A tryptophan on a loop lined with charged and polar residues is the landmark of this site on a bacterial nuclease. The binder is a helical miniprotein of 75 residues. All structures here are models, and every gain, loss or tie is estimated by computation rather than measured.

Target: MIDSKYTLSLLEKATEGLLYLSETDAPLVPFFWPDANAASLSPLSAARVLGFAGDKPDAPVKTTTLATFFRAATKEESWQSAQERAETSRFKDLVTTIKSTLKQPQVFRVGKVEMDVYIVGIVEGGYAGIKTRIVET

Starting binder: GKMSEAEIVSEIIEEVMESFEDVYYRARSYREALRILRKKLRKLMKRYGMPSEDFYRLWGRVREAYREFIRRARQ

A model of the two together, with the target as the first chain:
Amino acid sequence: MIDSKYTLSLLEKATEGLLYLSETDAPLVPFFWPDANAASLSPLSAARVLGFAGDKPDAPVKTTTLATFFRAATKEESWQSAQERAETSRFKDLVTTIKSTLKQPQVFRVGKVEMDVYIVGIVEGGYAGIKTRIVET
Amino acid sequence: GKMSEAEIVSEIIEEVMESFEDVYYRARSYREALRILRKKLRKLMKRYGMPSEDFYRLWGRVREAYREFIRRARQ
């Protein structure tokens, strides 16, 4: 549908060349998960995220908020270089795009230490979002 | 005077970089070297009172600097 394709195009532009920093760097990759019950979609459960993502049904899942997940990436610091400041600005724009295009965005962290992260919300025709990968010890 | 945040960050990074040569020759692998440097960075950040949420940005700088050190050491 037009809204999901438009949403994906906006997310692609907002994430192009951007790396989410953890112990490793990882790109942020837009995705779309179609669902036939589009008109009555509700926010995903952890079990449904695992199903859509093709993860093991018993993989550990922790949720967090969009604000918490992007807090460090959107924080302006006086010691940042010009490049780092530009990256912070890009993350602020990304968060704005997520909020404006995804209904009820959720953040799921799948795994331990090495985690796939799904930022996902409701769009026409299913769910859309951004996948990245983090390593935290 | 009192050090600015930028001066504190610079000092932390410089102290980590001072260990690069020892870490390079002592560590058995690139992954082990990074583990050692990560611990050193966390310790220095705690000593200088830097918020833990700044870790990954400073860690990115350390990783880039160490990769550059290795590149030059292998020339």
């Amino acid at each position: 549908m037009i809204d999901s394709k438009y949403t994906l195009s906006l997310l692609e532009k907002a994430t192009e060349g951007l790396l989410y920093l953890s112990e490793t760097d990882a790109p942020l990759v837009p995705f779309f998960w179609p669902d036939a019950n589009a008109a009555s979609l509700s926010p995903l459960s952890a079990a449904r995220v695992l199903g859509f993502a093709g993860d093991k049904p018993d993989a550990p899942v922790k949720t967090t908020t969009l604000a918490t997940f992007f807090r460090a990436a959107t924080k302006e610091e006086s010691w940042q270089s010009a490049q780092e400041r530009a990256e912070t600005s890009r993350f602020k724009d990304l968060v704005t795009t997520i909020k404006s295009t995804l209904k009820q965005p959720q953040v799921f962290r799948v795994g331990k230490v090495e985690m796939d992260v799904y930022i996902v919300g409701i769009v026409e025709g299913g769910y859309a979002g951004i996948k990245t990968r983090i390593v935290e010890t | 005077g009192k050090m600015s945040e930028a001066e504190i960050v610079s000092e932390i990074i410089e102290e980590v970089m001072e260990s690069f040569e020892d870490v390079y020759y002592r560590a058995r692998s690139y992954r082990e070297a990074l583990r050692i440097l990560r611990k050193k960075l966390r310790k220095l950040m705690k000593r200088y009172g830097m918020p833990s949420e700044d870790f990954y940005r400073l860690w990115g700088r350390v990783r880039e600097a160490y990769r550059e050190f290795i590149r030059r050491a292998r020339q």

At the start, binder helices 1 and 3 meet that tryptophan, the target's W79, while helices 2 and 3 meet a second target loop around E23. Each variant is made from and compared with the parent sequence, meaning the best design so far. Swaps are always in the binder.

## Variant 1

What does Y56F/R63H do in helix 3?

The modelled interaction gets much weaker. In the parent sequence, Y56 lies against the target's L21, S22 and E23, and R63 forms a salt bridge with target D25. Phenylalanine lacks the hydroxyl, and histidine is short and mostly uncharged. Either loss could matter, but the variant has no reliable placement to examine.

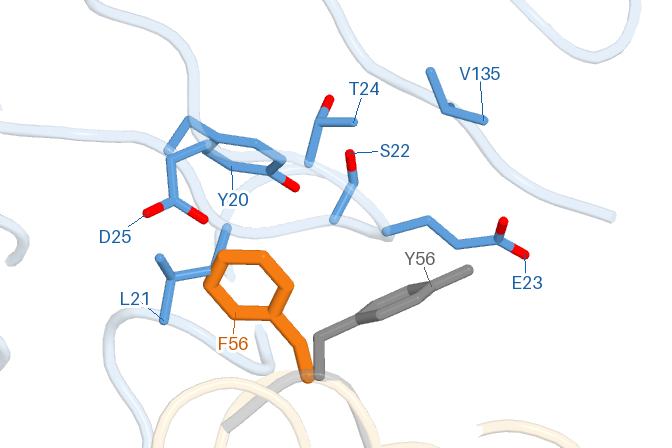
Y56F overlaid on the earlier pose near target L21, S22 and E23, with the old side chain gray, the new one orange and target residues blue. In every panel, a dashed line is a polar contact in that particular model; only those that persist from model to model count as bonds in the text.

## Variant 2

How does D54E/R57E compare?

It ranks far lower, and its position on the target is uncertain. Binder D54 already sits near the like charge of target E77, while R57 hydrogen-bonds to target T88 and the backbone of A72, A73 and K75. Glutamate cannot donate those bonds, and it plausibly adds repulsion in an acidic neighborhood.

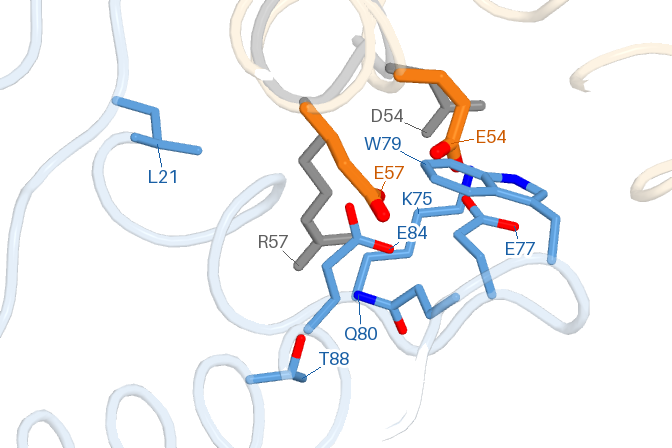
D54E/R57E overlaid on the earlier pose, with target K75, E77, W79 and E84.

## Variant 3

What follows from S4T/E53D?

The ranking is essentially unchanged, so the parent sequence stays. Binder position 4 has no lasting target contact either way. In helix 3, E53 pairs with target K75, whereas the shorter D53 pairs with R71. Trading one salt bridge for another may explain the tie.

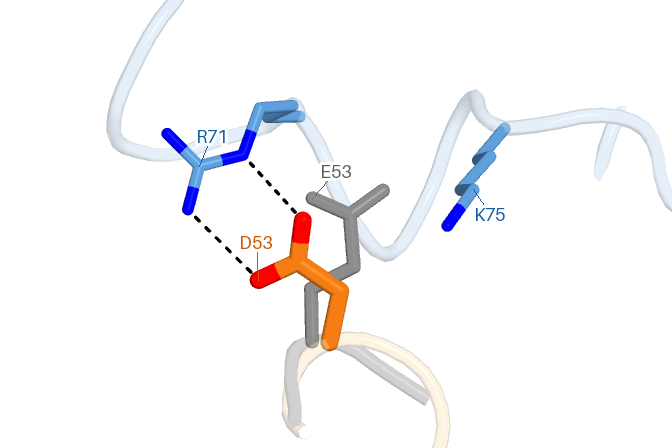
E53D beside target R71 and K75.

## Variant 4

Where does Y56W/W59R rank?

Far below the parent sequence. Binder Y56 and W59 both rest against the target's E23 loop. One swap enlarges a ring and the other replaces a ring with a flexible cation. No dependable complex emerges, so their effects cannot be separated.

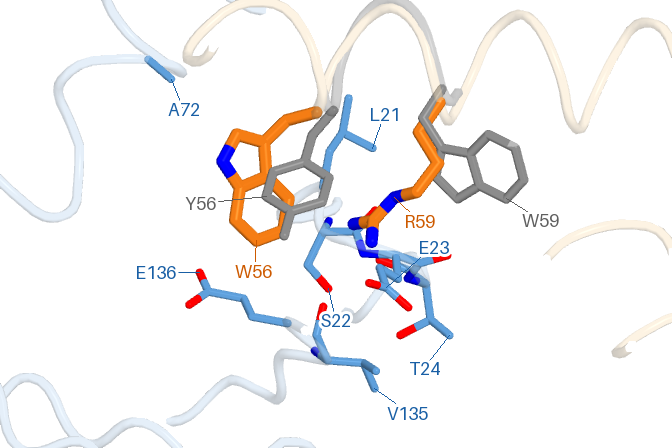
Y56W/W59R overlaid on the earlier pose, with target L21, S22, E23 and E136.

## Variant 5

What happens with L58F/W59S?

The modelled interaction weakens. Binder L58 sits against target W79, and W59 covers E23 and hydrogen-bonds to its backbone. Phenylalanine might crowd W79, and serine is probably too short to reach E23, though the uncertain model confirms neither idea.

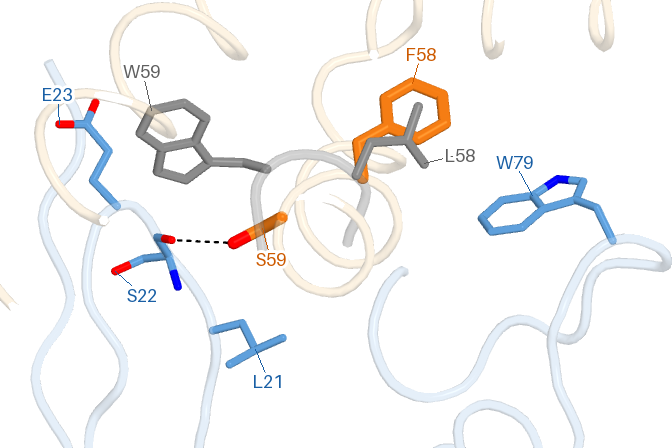
L58F/W59S with target S22, E23 and W79.

## Variant 6

How does P51F/R63K fare?

It scores below the parent sequence, without a settled pose. Binder P51, in the loop before helix 3, has no persistent target contact but may shape that turn. Lysine keeps the charge of R63, yet may be less able to engage both target D25 and the E23 backbone.

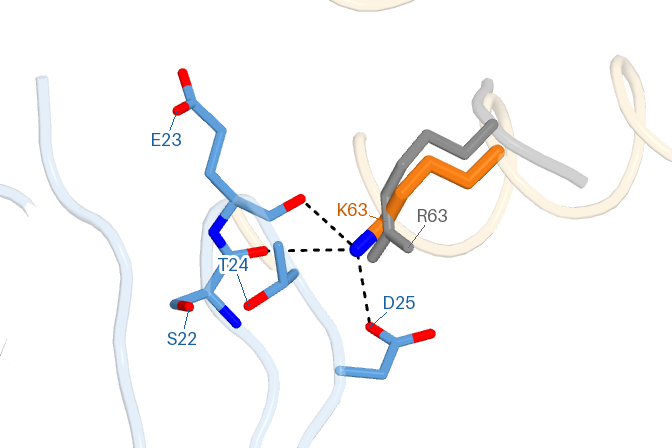
R63K beside target E23, T24 and D25.

## Variant 7

What is the effect of E21P/R57F?

The modelled interaction gets stronger, and this becomes the parent sequence. Binder position 21, in helix 1, stays clear of the target. F57 gives up the arginine's hydrogen bonds and nestles against target W79, Q80, E84 and E87, suggesting that a ring suits the tryptophan and the carbon stems of its neighbors.

Binder Y56 also moves from target S22 and E23 toward A72 and bonds to the L21 backbone, while binder R31 pairs with target E114. The contacts point to R57F, but the proline's share is unknown.

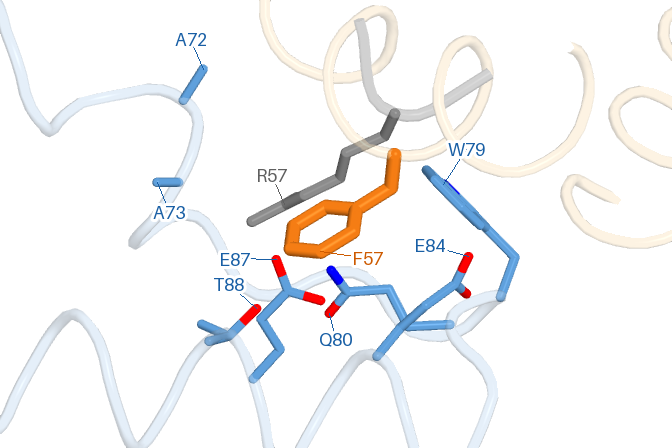
R57F among target W79, Q80, E84 and E87.

## Variant 8

What comes of E5D/R61N?

A large drop in rank, with no trustworthy pose. Binder E5, in helix 1, touches target W79. R61, in helix 3, lies along W79 and forms a salt bridge with E84. Both swaps shorten side chains, and asparagine also removes the charge, which may strip support from this loop.

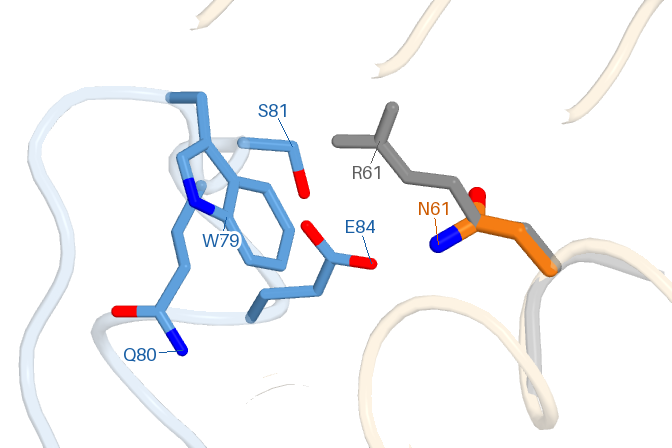
R61N overlaid on the earlier pose, with target W79, Q80 and E84.

## Variant 9

How does A6K/R38N score?

Far below the parent sequence. Binder A6 just grazes target W79, and R38 reaches from helix 2 to pair with E23. Lysine may be too bulky for the first spot, and asparagine cannot form a salt bridge at the second. The model is too uncertain to say which matters.

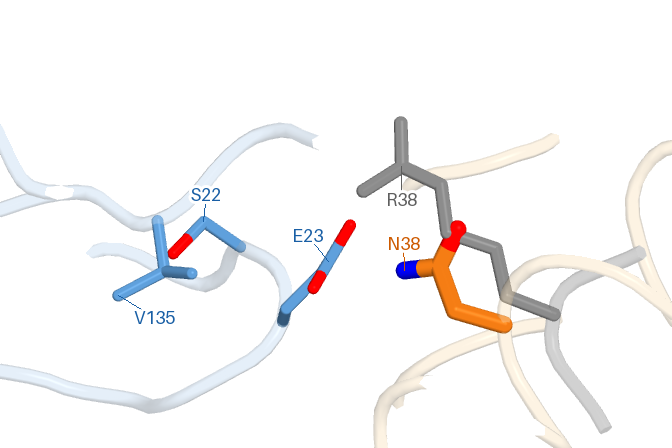
R38N near target S22, E23 and V135.

## Variant 10

What does L34H/Y56V change?

The modelled interaction becomes much weaker, with no convincing placement. Binder L34, in helix 2, only brushes target E23, whereas Y56 fits against L21, A72 and A73 and bonds to the L21 backbone. Valine has neither the reach nor the hydroxyl, making it the likelier cause.

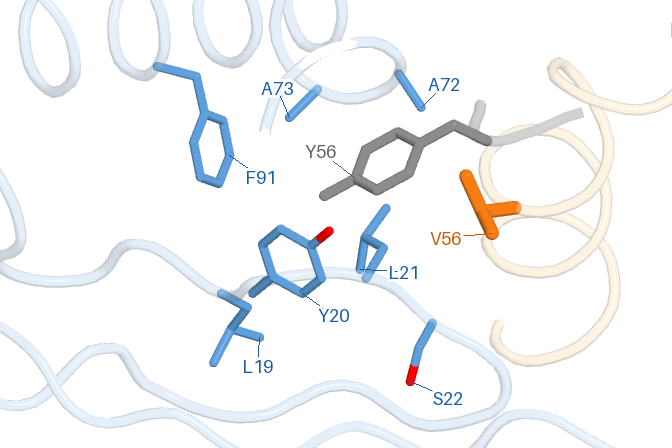
Y56V with target L21, A72, A73 and F91.

## Variant 11

How does D54S/W59R compare?

It ranks far higher and takes over as the parent sequence. Binder S54 hydrogen-bonds to target E77, replacing a like-charge encounter, and still touches W79. R59 lies along target S22 and E23 and adds a salt bridge to E136. Both changes suit an acidic surface.

Binder M50 and P51 also settle against target W79 and K75, respectively, although the binder's R31 and E53 lose their salt bridges to E114 and K75. W59R appeared in variant 4 too, so that drop may reflect Y56W or the earlier background.

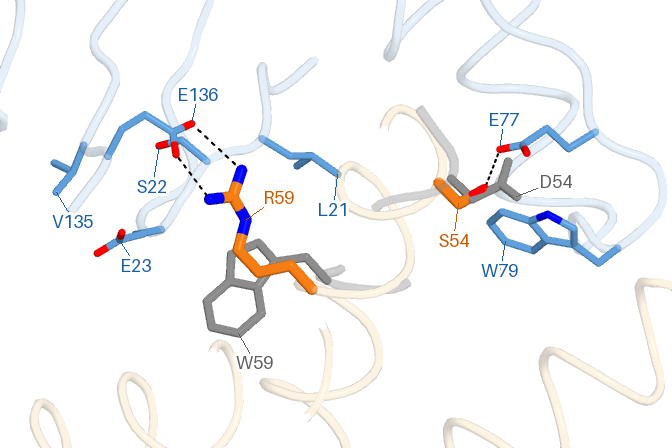
D54S/W59R with target E23, E77, W79 and E136.

## Variant 12

What happens with Y56W/F69Y?

The variant scores far below the parent sequence and finds no reliable pose. Binder F69, late in helix 3, has no regular target contact, while Y56 is tucked against target Y20, L21, A72 and A73. Both variants containing Y56W fall sharply, suggesting that the larger ring fits poorly.

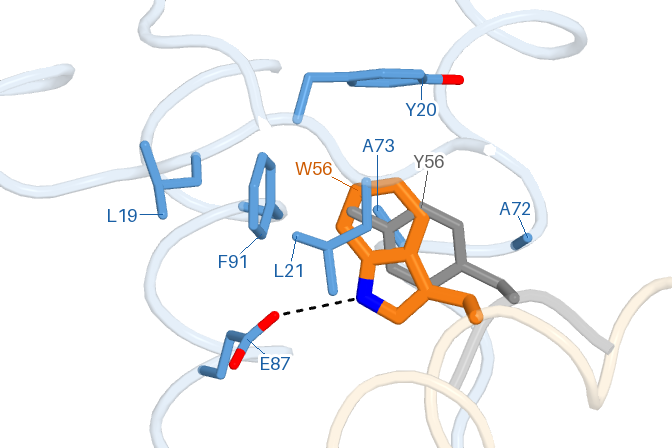
Y56W with target Y20, L21, A72 and A73.

## Variant 13

Where does E53D/R59W rank?

Much lower. Binder D53 keeps the contacts of E53, including the salt bridge to target R71. The restored W59 bonds to the target's S22 backbone but loses the pairing with E136 and the contact with E23. Since E53D was tolerated earlier, losing the arginine is the likelier explanation.

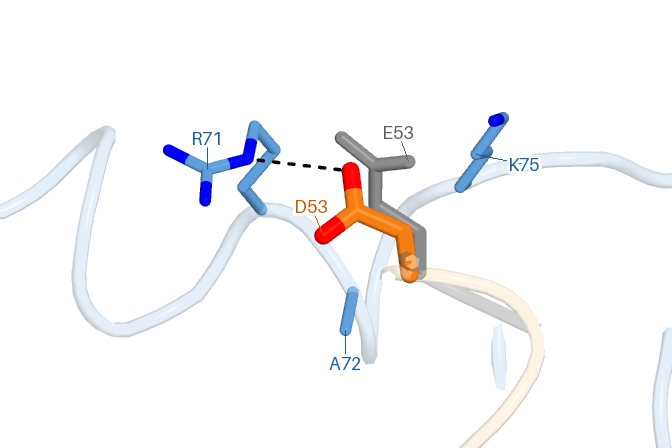
E53D beside target R71, A72 and K75.

## Variant 14

What is the result of P51N/E53D?

It scores about level with the parent sequence, which is kept. Binder N51 hydrogen-bonds to target K75 where proline simply touched it, and D53 pairs with both R71 and K75. However, binder S54 loses its bond to target E77, and binder E5 comes near that like charge. These changes may cancel out.

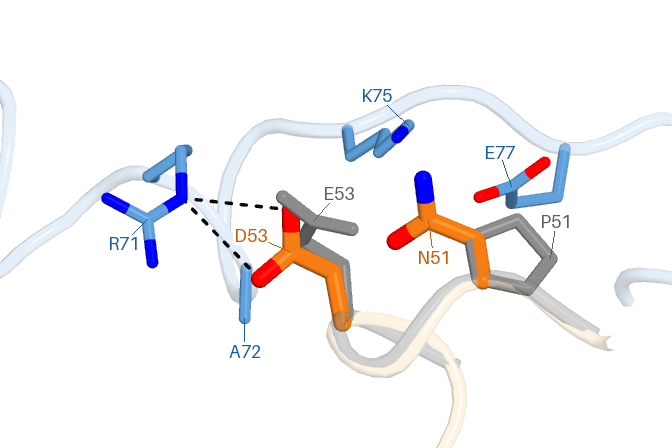
P51N/E53D with target R71, K75 and E77.

## Variant 15

What does A6V/S54K do?

The modelled interaction gets far weaker. Binder V6 still touches target W79, and K54 forms a salt bridge with E77 but leaves W79. The binder shifts: M50 and P51 lose their target contacts, and R35 replaces R38 as the partner of target E23. The larger side chains may force this move, outweighing the new charge pair.

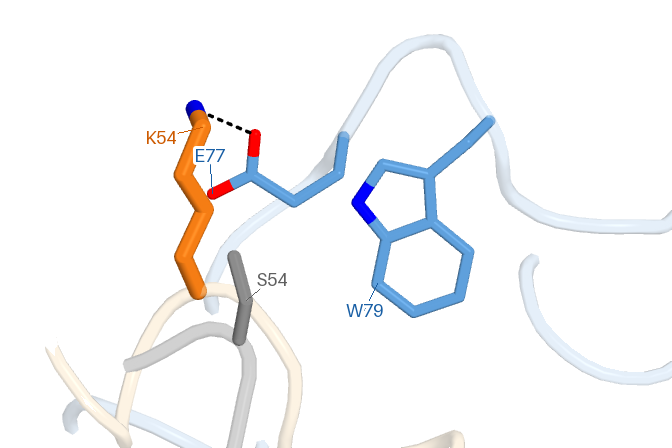
S54K beside target E77 and W79.

## Variant 16

How does R61L/R63H fare?

It falls far down the ranking, and no clear pose remains. The binder's R61 and R63 pair with target E84 and D25, respectively. Leucine could still touch W79, but neither replacement supplies a full positive charge, which these acidic partners probably favor.

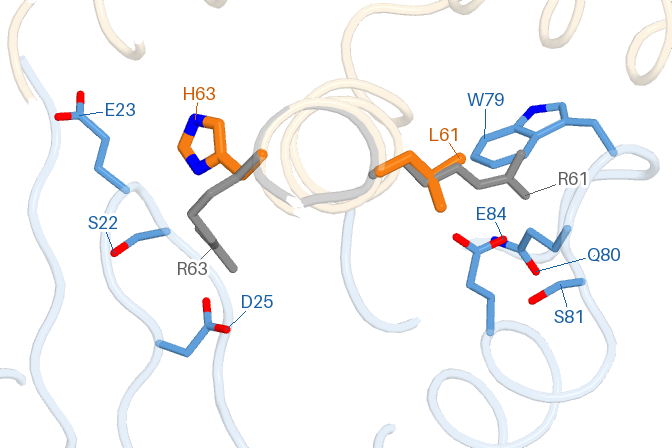
R61L/R63H overlaid on the earlier pose, with target E23, D25, W79 and E84.

## Variant 17

What follows from R38K/R63N?

The variant ranks lower. Binder K38 preserves the salt bridge to target E23, adds one to E136 and still bonds to T137, through its backbone. N63 only skims target S22 and E23, losing the arginine's links to D25 and the E23 backbone. The cost therefore seems to lie mainly at position 63.

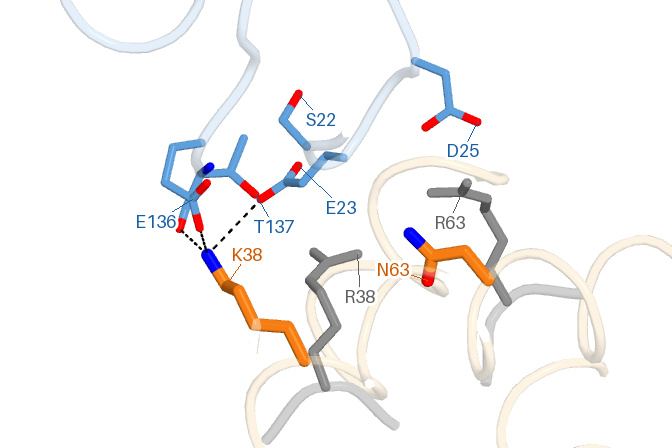
R38K/R63N with target E23, D25, E136 and T137.

## Variant 18

How does P51A/E53K score?

Far below the parent sequence. Binder A51 loses contact with target K75. K53 touches K75 but gives up R71 and A72, and farther away binder R59 loses its bridge to target E136. Reversing the charge beside the basic R71 and K75 is a plausible cause.

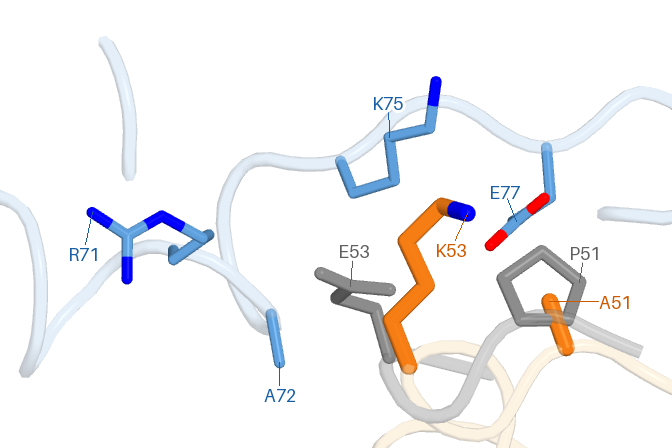
P51A/E53K with target R71, A72 and K75.

## The best design and its interface

Variant 11 is the best overall. It carries E21P/D54S/R57F/W59R and ranks far above the start, with a confidently predicted interface.

Final binder: GKMSEAEIVSEIIEEVMESFPDVYYRARSYREALRILRKKLRKLMKRYGMPSESFYFLRGRVREAYREFIRRARQ

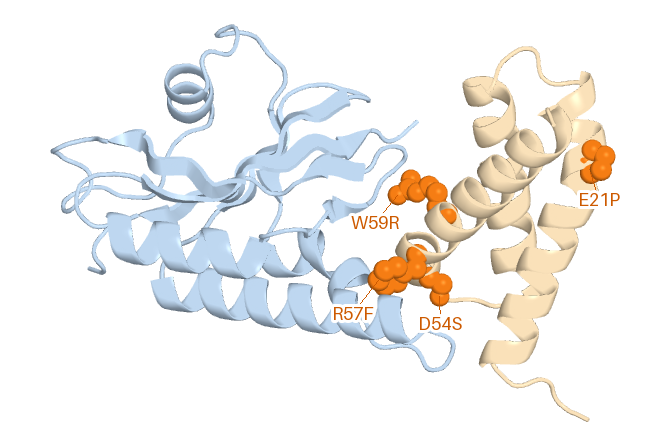
The final complex, with the target pale blue, the binder pale orange and the side chains that differ from the start as orange spheres.

The predictions favor a binder that surrounds target W79, here using A6, V9, M50, S54, F57, L58 and R61. Position 57 appears suited to an aromatic ring and position 54 to a small, neutral hydrogen-bonding side chain. Beside target L21, A72 and A73, they favor tyrosine at binder position 56, where every variant with a replacement ranks far lower.

Around this core, the models favor complementary charges: binder arginines at 59 for target E136, at 61 for E84 and at 63 for D25, a positive residue at 38 for E23, and glutamate or aspartate at 53 for R71.

The changes they appear to disfavor are added bulk at binder positions 6 and 54, an acid at 57, a positive charge at 53 and loss of the helix 3 arginines at 59, 61 and 63. Because the swaps come in pairs, each of these preferences remains an inference.